Designing an antibody Fv against a DUF6664 domain-containing protein from Bacillota

Target sequence: MRIDDIDIYKLPRWMEGIFEEVEQICYETLEEESEFYKGVLEETHELLDKYDFLSTIADHDEIREPMNLSISEVQALSRFWVLETDRMSMEMVQMYLLGCRHMWELMELLGIKIN

Starting Fv, numbered sequentially along each chain: VH: EVQLVESGGGLVQPGGSLRLSCAASGFKIKNYPIHWVRKAPGKGLEWVARIFAYYGRIRYADSVKGRFTISADTSKNTAYLQMNSLRAEDTAVYYCSRSKSVTDNSFAYWGQGTLVTVSS VL: DIQMTQSPSSLSASVGDRVTITCRASQDISNYLAWYQEKPGKAPKLLIYSATTLQSGVPSRFSGSRSGTDFTLTISSLQPEDFATYYCQQSRRFPLTFGQGTKVEIK

Predicted structure:
């Protein structure tokens, strides 16, 4: 199965319920176990609170006029991008680990033992 | 100043529907977890639902899952709790609350509450 | 689900008394524990978060402590305005859960 065989905007029925549960476990695990992940969330929202233009971008509102950004605002945008990238990277790794765990659990359910 | 104002409570018959609103000011509702917490007469506090709209994360208590829908309208800075198939045990004062921080789901800010009464 | 067992269910005390309320989590919740004060007709008020951190604007007579899964709210010298119901709440895992409450009454 290739990724393009899956419509990410309309998941197959067999995947939809399971994927939502796995995502929930992923986020909850990271929040419970990773001080770094929590720090990424906190700093992201500190920037969103401090810089209104970031919220406009994050809300995907239609931008109808040019924006003039100071050097410090451009630096904030750069930091925001890094934080969002870090968050998504950590979530991806956690999803992979969860997949490995679920595969192990499936093997045990099917009676497949590794000595 | 962070403020939360609930509305939409009232008297409804079992099996009926009601929509609660939580109007927020002093912060963007999209950027913080928003919770509904209820207190039934003679009982303690019960967490009902949470939305963190920035990330699209929604969670429900088992007692309301499938019957209640939490949502947010970021353009109105307002959260909603759509309550369907209401039961007598859903009778409570419903509070809207914002978390302490984006990672700490302690309930730092509360509205005044809105009463929902479900009776024949 | 994480159960929060609060003790006692009620207590009677006099102004000036030291009051201790305990809360036990059914599993490890680290320091993700909050304490609330509820008065009739009013919304709950956050007193303590992160088990031991005093919320801004809350009098210093309130304090929180943790020993493993046992948590304690202490009021060092009870004041007339402290007669209320107190709840603990864990914020470690969904569903978020409260203790059943402790009513503090005037003796």
């Amino acid at each position: 199965m290739r990724i393009d065989d899956i419509d990410i905007y309309k998941l197959p029925r067999w995947m939809e319920g399971i994927f939502e549960e796995v995502e929930q476990i992923c986020y909850e695990t990271l929040e419970e176990e990773s001080e770094f992940y929590k720090g990424v969330l906190e700093e992201t929202h500190e920037l969103l609170d401090k810089y209104d233009f970031l919220s406009t971008i994050a809300d995907h509102d239609e931008i109808r006029e040019p924006m003039n950004l100071s050097i410090s605002e451009v630096q904030a945008l750069s930091r925001f991008w890094v934080l969002e990238t870090d968050r998504m990277s950590m979530e991806m790794v956690q999803m992979y680990l969860l997949g490995c765990r679920h595969m192990w659990e499936l093997m045990e359910l099917l009676g497949i033992k590794i000595n | 100043e962070v403020q939360l104002v609930e509305s939409g409570g009232g008297l409804v018959q079992p099996g009926g529907s009601l929509r609660l609103s939580c109007a927020a000011s002093g912060f963007k509702i999209k950027n913080y977890p928003i919770h509904w917490v209820r207190k039934a007469p003679g009982k303690g506090l019960e967490w009902v639902a949470r939305i963190f709209a920035y990330y699209g994360r929604i969670r429900y208590a088992d007692s309301v899952k499938g019957r209640f829908t939490i949502s947010a309208d970021t353009s109105k800075n307002t959260a909603y709790l759509q309550m369907n198939s209401l039961r007598a045990e859903d009778t409570a004062v419903y509070y809207c609350s914002r978390s302490k921080s984006v990672t700490d789901n302690s309930f730092a800010y509360w509205g005044q509450g809105t009463l929902v009464t479900v009776s024949s | 689900d994480i159960q929060m067992t609060q003790s006692p269910s009620s207590l009677s005390a006099s102004v000036g008394d030291r009051v201790t309320i305990t809360c036990r989590a059914s599993q490890d919740i680290s320091n993700y524990l909050a304490w609330y004060q509820e008065k009739p007709g009013k919304a709950p008020k956050l007193l303590i978060y992160s088990a031991t951190t005093l919320q801004s604007g809350v009098p210093s007579r309130f304090s929180g402590s943790r020993s493993g899964t046992d948590f304690t709210l202490t009021i060092s010298s009870l004041q007339p305005e402290d007669f209320a119901t107190y709840y603990c709440q864990q914020s470690r895992r969904f569903p978020l859960t409260f203790g059943q409450g402790t009513k503090v009454e005037i003796k």

All structures and outcomes here are computed by a prediction model, and none is measured in an assay.

What happens when the starting design takes VH Tyr54Gly, VH Thr103Asp and VL Tyr32Glu? Predicted binding is far worse, with no reliable placement on the target. VH Tyr54, in CDR-H2, rests against target His45, Leu48 and Ala58 and hydrogen-bonds to Glu84, which glycine cannot do. VH Thr103, in CDR-H3, hydrogen-bonds to target Glu42, where aspartate would probably be repelled. The changes also remove VL Tyr32's hydrogen bond to target Lys38.

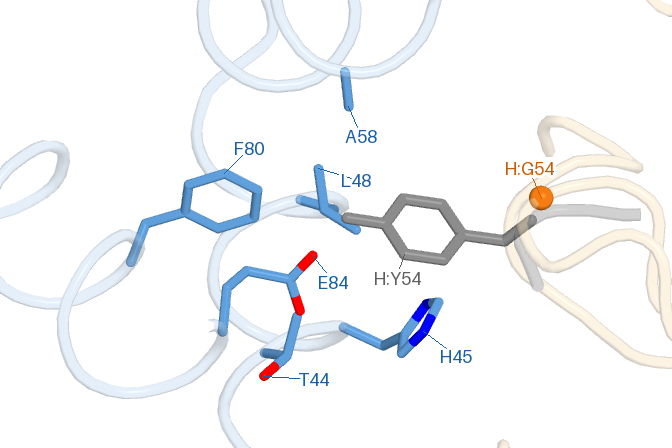
VH Tyr54Gly is laid onto the earlier pose near target His45, Leu48 and Glu84, with the old side chain gray, the new residue orange and the target blue. Here and below, any dashes link polar atoms that lie close in one sampled model; some don't hold up in repeat predictions, and the text doesn't count them.

How do VH Asn31Phe, Val102Ile and Thr103Val fare? The mutant ranks lower. It adopts a different pose: VH residue 31 leaves target His45 for Gln24, Tyr27 and Glu28, while the two CDR-H3 residues abandon Leu41 and Glu42. Valine lacks threonine's hydroxyl, which may help loosen the original arrangement.

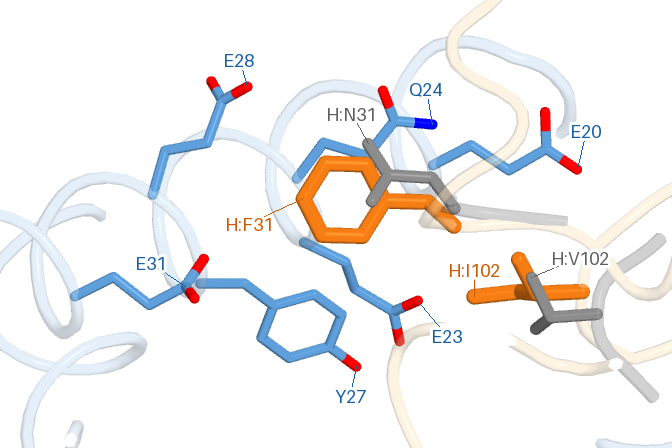
VH Asn31Phe and Val102Ile appear near target Glu23, Gln24, Tyr27 and Glu28, with the old binder laid onto the new pose.

What about VH Lys28Ser with Thr103Asn? The pair is predicted to be severely damaging, and its pose is uncertain. Serine may be too short to keep VH Lys28's hydrogen bond to target Ser55. Asparagine is polar but lacks threonine's compact, branched shape, so it may fit poorly among target Lys38, Leu41 and Glu42.

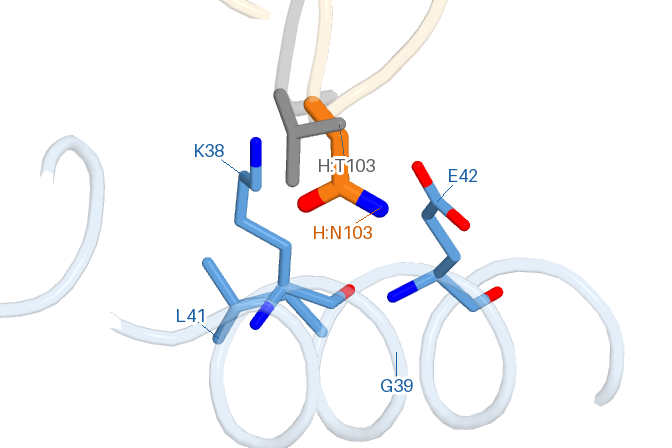
VH Thr103Asn is laid onto the earlier pose beside target Lys38, Leu41 and Glu42.

How does CDR-H2 respond to VH Arg50Ser, Tyr54His and Tyr55Trp? Predicted affinity is much lower, and no dependable complex emerges. VH Arg50 only grazes target Glu31, so the tyrosines are likelier causes. Histidine shortens the reach of VH position 54, while tryptophan may crowd the space VH Tyr55 fills between target Leu41, His45 and Arg87.

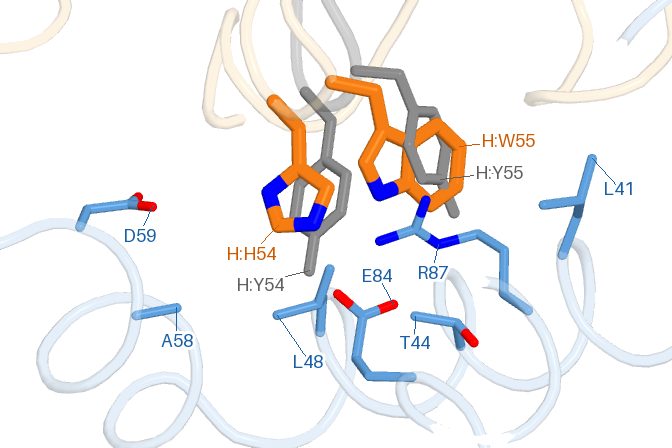
VH Tyr55Trp and Tyr54His are shown with target Leu41, Leu48, Glu84 and Arg87.

What follows from VH Tyr32Arg, Tyr55Phe and Ser101Lys? They are predicted to be tolerated, ranking about level, and the starting design remains the running best. VH Arg32 trades a hydrogen bond to target Asp49 for a salt bridge, and VH Lys101 leans on target Glu42. VH Phe55 loses the hydrogen bond to target His45 but stays against Leu41 and Arg87. The ring may matter more than the hydroxyl, or gains may offset losses.

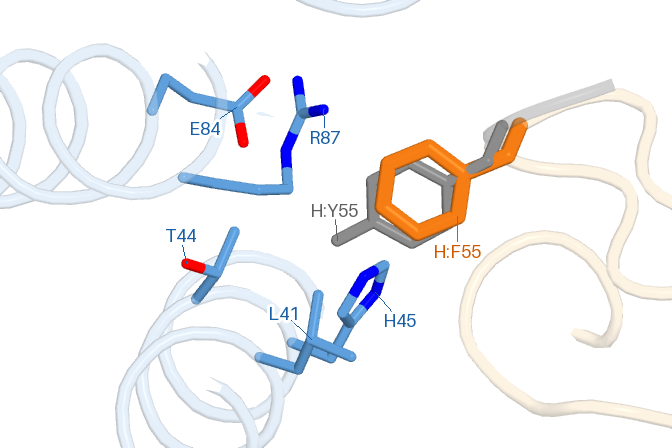
VH Tyr55Phe is shown among target Leu41, His45 and Arg87.

Where do VH Tyr32Phe, Tyr54Ser and Val102Ser lead? This mutant is predicted to bind far worse and cannot be placed with confidence. Phenylalanine cannot keep VH Tyr32's hydrogen bond to target Asp49. The two serines remove nonpolar bulk around target His45, which plausibly weakens the centre of the interface.

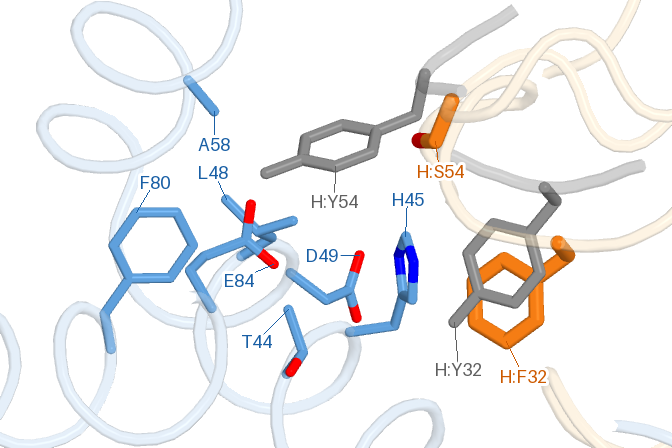
VH Tyr54Ser and Tyr32Phe are shown with target His45, Leu48, Asp49 and Glu84.

What is the effect of VH Asn31Gln with VL Phe94Leu? Predicted affinity is higher, and this becomes the running best. VH Gln31, in CDR-H1, keeps the backbone hydrogen bond to target His45, adds side-chain bonding to it and reaches Leu48. VL Leu94 largely gives up phenylalanine's contact with target Glu28. Glutamine's extra length is a plausible explanation, though neither change is tested alone.

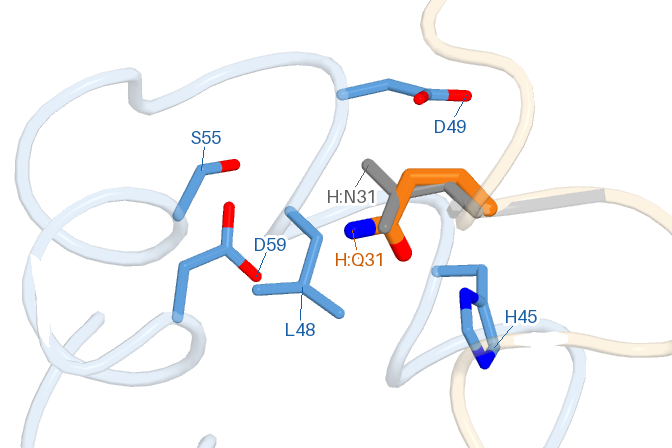
VH Asn31Gln is shown near target His45, Leu48 and Asp49.

How does that design take VH Gln31Phe, VH Tyr54Lys and VL Arg92Glu? The changes are predicted to diminish binding sharply, leaving no trustworthy pose. Phenylalanine lacks the amide that bonds to target His45, and lysine replaces a ring lying against target His45 and Leu48. VL Arg92 sits against target Glu32, where glutamate would probably be repelled.

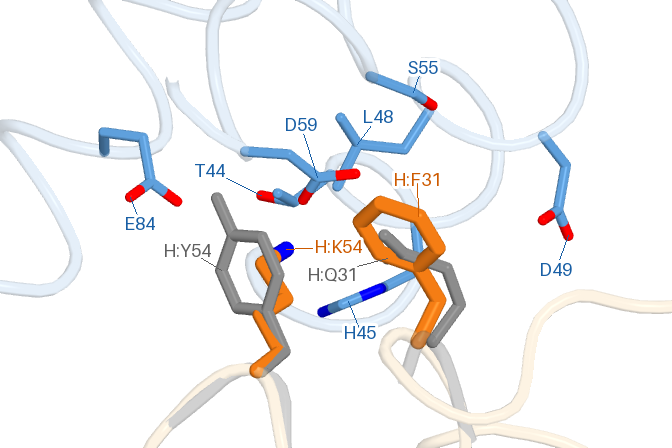
VH Gln31Phe and Tyr54Lys are laid onto the earlier pose near target His45, Leu48 and Asp49.

What comes of VH Arg57Tyr, VH Asn105Tyr and VL Tyr32Lys? The set is predicted to be advantageous and becomes the running best. VH Tyr57 gives up salt bridges to target Glu31 and Glu91, but escapes the like charge of Arg87 and lies along Glu23, Gln24 and Tyr27. VH Tyr105 hydrogen-bonds to target Glu31, where asparagine had no lasting contact, and VH Lys28 now engages target Leu48 and Asp49. VL Lys32 loses hydrogen bonds and sits near the like-charged target Lys38, so it may be a cost that the tyrosines outweigh.

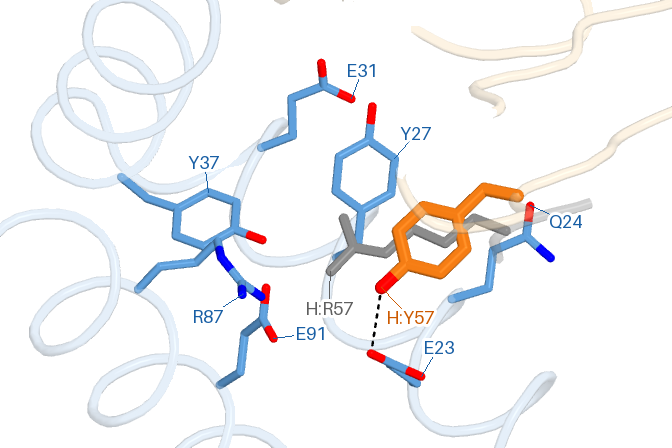
VH Arg57Tyr is shown with target Glu23, Gln24, Tyr27, Glu31 and Arg87.

What do VH Lys30Phe, Tyr32Arg and Phe52Val do? The mutant ranks far lower, with no settled pose. Phenylalanine cannot keep VH Lys30's salt bridge to target Asp59, and valine is probably too small to span target Tyr27 and His45 as VH Phe52 does. VH Tyr32Arg appeared in a tolerated mutant earlier, so suspicion falls on the other two.

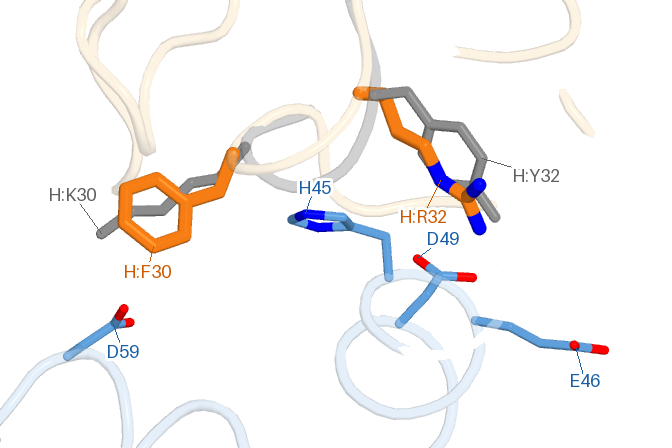
VH Lys30Phe and Tyr32Arg are laid onto the earlier pose near target His45, Asp49 and Asp59.

How about VH Arg50Gly, VH Ser101Arg and VL Arg92Lys? Predicted binding is worse. VH Arg101 gains a salt bridge to target Glu42, but VH Gly50 loses the links to target Gln24 and Glu28, and VL Lys92 no longer holds target Glu32. VH Lys28 also slips from target Leu48 and Asp49. Keeping a positive charge apparently need not preserve an arginine's contacts.

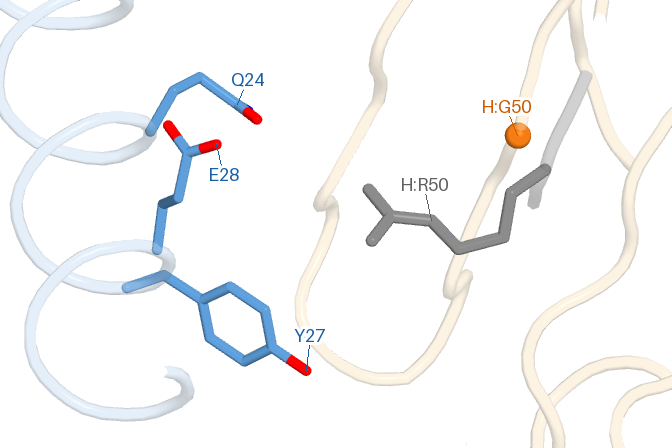
VH Arg50Gly is shown with target Gln24, Tyr27 and Glu28.

What results from VH Gln31Asn, Phe52Glu and Tyr57Arg? The combination is predicted to be highly damaging, and the model finds no convincing complex. Two changes restore starting residues that did support a pose, which points to VH Phe52Glu. It replaces the ring between target Tyr27 and His45 with a negative charge facing an already acidic surface.

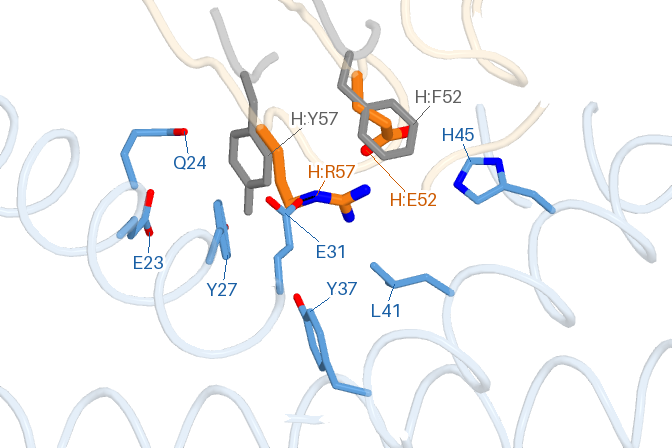
VH Tyr57Arg and Phe52Glu are shown with target Gln24, Tyr27, Glu31 and His45.

What difference do VH Ile34Met and VL Ser30Asn make? Predicted affinity is essentially unchanged, and neither is carried forward. Neither position holds a contact with the target before or after, although VH Tyr105 picks up a hydrogen bond to target Tyr27.

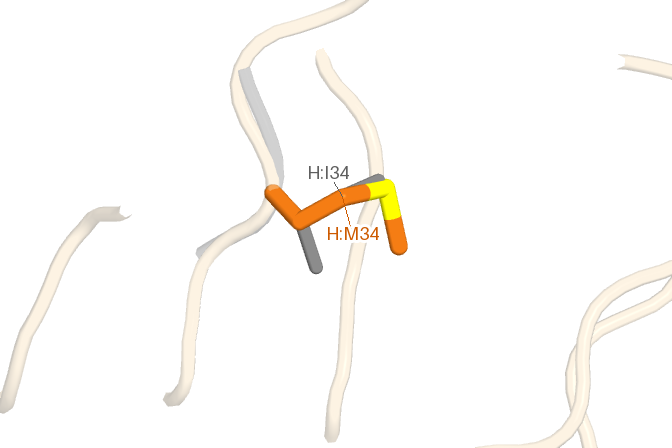
VH Ile34Met is shown with no target residue close enough to draw.

How do VH Ile58Val and Tyr105Met turn out? The mutant is predicted to bind far worse. VH Val58 keeps the backbone hydrogen bond to target Gln24, whereas VH Met105 loses tyrosine's hydrogen bond to target Glu31 and only brushes it. VH Lys28 again releases target Leu48 and Asp49. Despite new polar contacts elsewhere, losing the tyrosine seems the likelier cause.

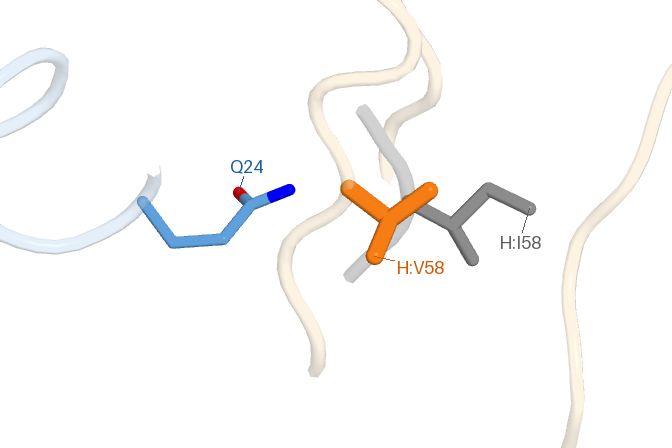
VH Ile58Val is shown beside target Gln24.

What happens with VH Gly56Asn, VH Ser99Gly and VL Ser30Asn? They are predicted to boost binding, and the mutant becomes the running best. None of these positions keeps a contact with the target. VH Tyr105 gains the bond to target Tyr27, but it also did so in the mutant with VH Ile34Met, which ranked level. The contacts do not explain the gain, and an effect on loop shape is only a guess.

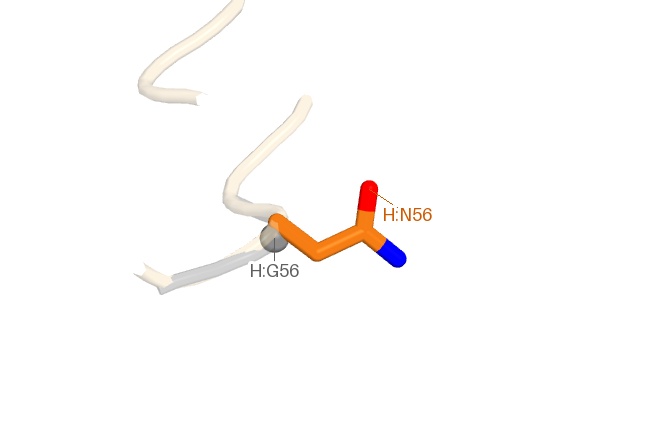
VH Gly56Asn is shown with no target residue near enough to draw.

This last mutant is the overall best, predicted to bind far better than the start and with a confidently modelled interface. It carries VH Asn31Gln, Gly56Asn, Arg57Tyr, Ser99Gly and Asn105Tyr, plus VL Ser30Asn, Tyr32Lys and Phe94Leu.

Final Fv: VH: EVQLVESGGGLVQPGGSLRLSCAASGFKIKQYPIHWVRKAPGKGLEWVARIFAYYNYIRYADSVKGRFTISADTSKNTAYLQMNSLRAEDTAVYYCSRGKSVTDYSFAYWGQGTLVTVSS VL: DIQMTQSPSSLSASVGDRVTITCRASQDINNKLAWYQEKPGKAPKLLIYSATTLQSGVPSRFSGSRSGTDFTLTISSLQPEDFATYYCQQSRRLPLTFGQGTKVEIK

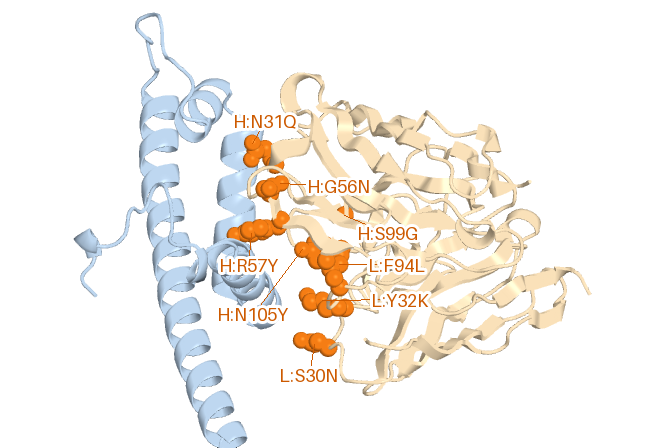
The final complex shows the target in pale blue, the binder in pale orange and the side chains that differ from the start as orange spheres.

Because the changes come in groups, single-position lessons remain inferences. The predictions favor aromatic rings around target His45: VH Phe52, Tyr54, and tyrosine or possibly phenylalanine at VH 55. They favor VH Gln31 reaching target His45 and Leu48, compact VH Val102 and Thr103 at target Glu42, VH Tyr57 along target Gln24 and Tyr27, and VH Tyr105 at target Glu31. Around this core, the favored designs meet the target's acids with positive charges: VH Lys28 at Asp52, VH Lys30 at Asp59, VH Arg50 and Arg59 at Glu28, and VL Arg92 and Arg93 at Glu32. The predictions argue against adding negative charge opposite those acidic patches, stripping away these arginines, or replacing VH Phe52, Tyr54 or Thr103, since every mutant that does so ranks lower.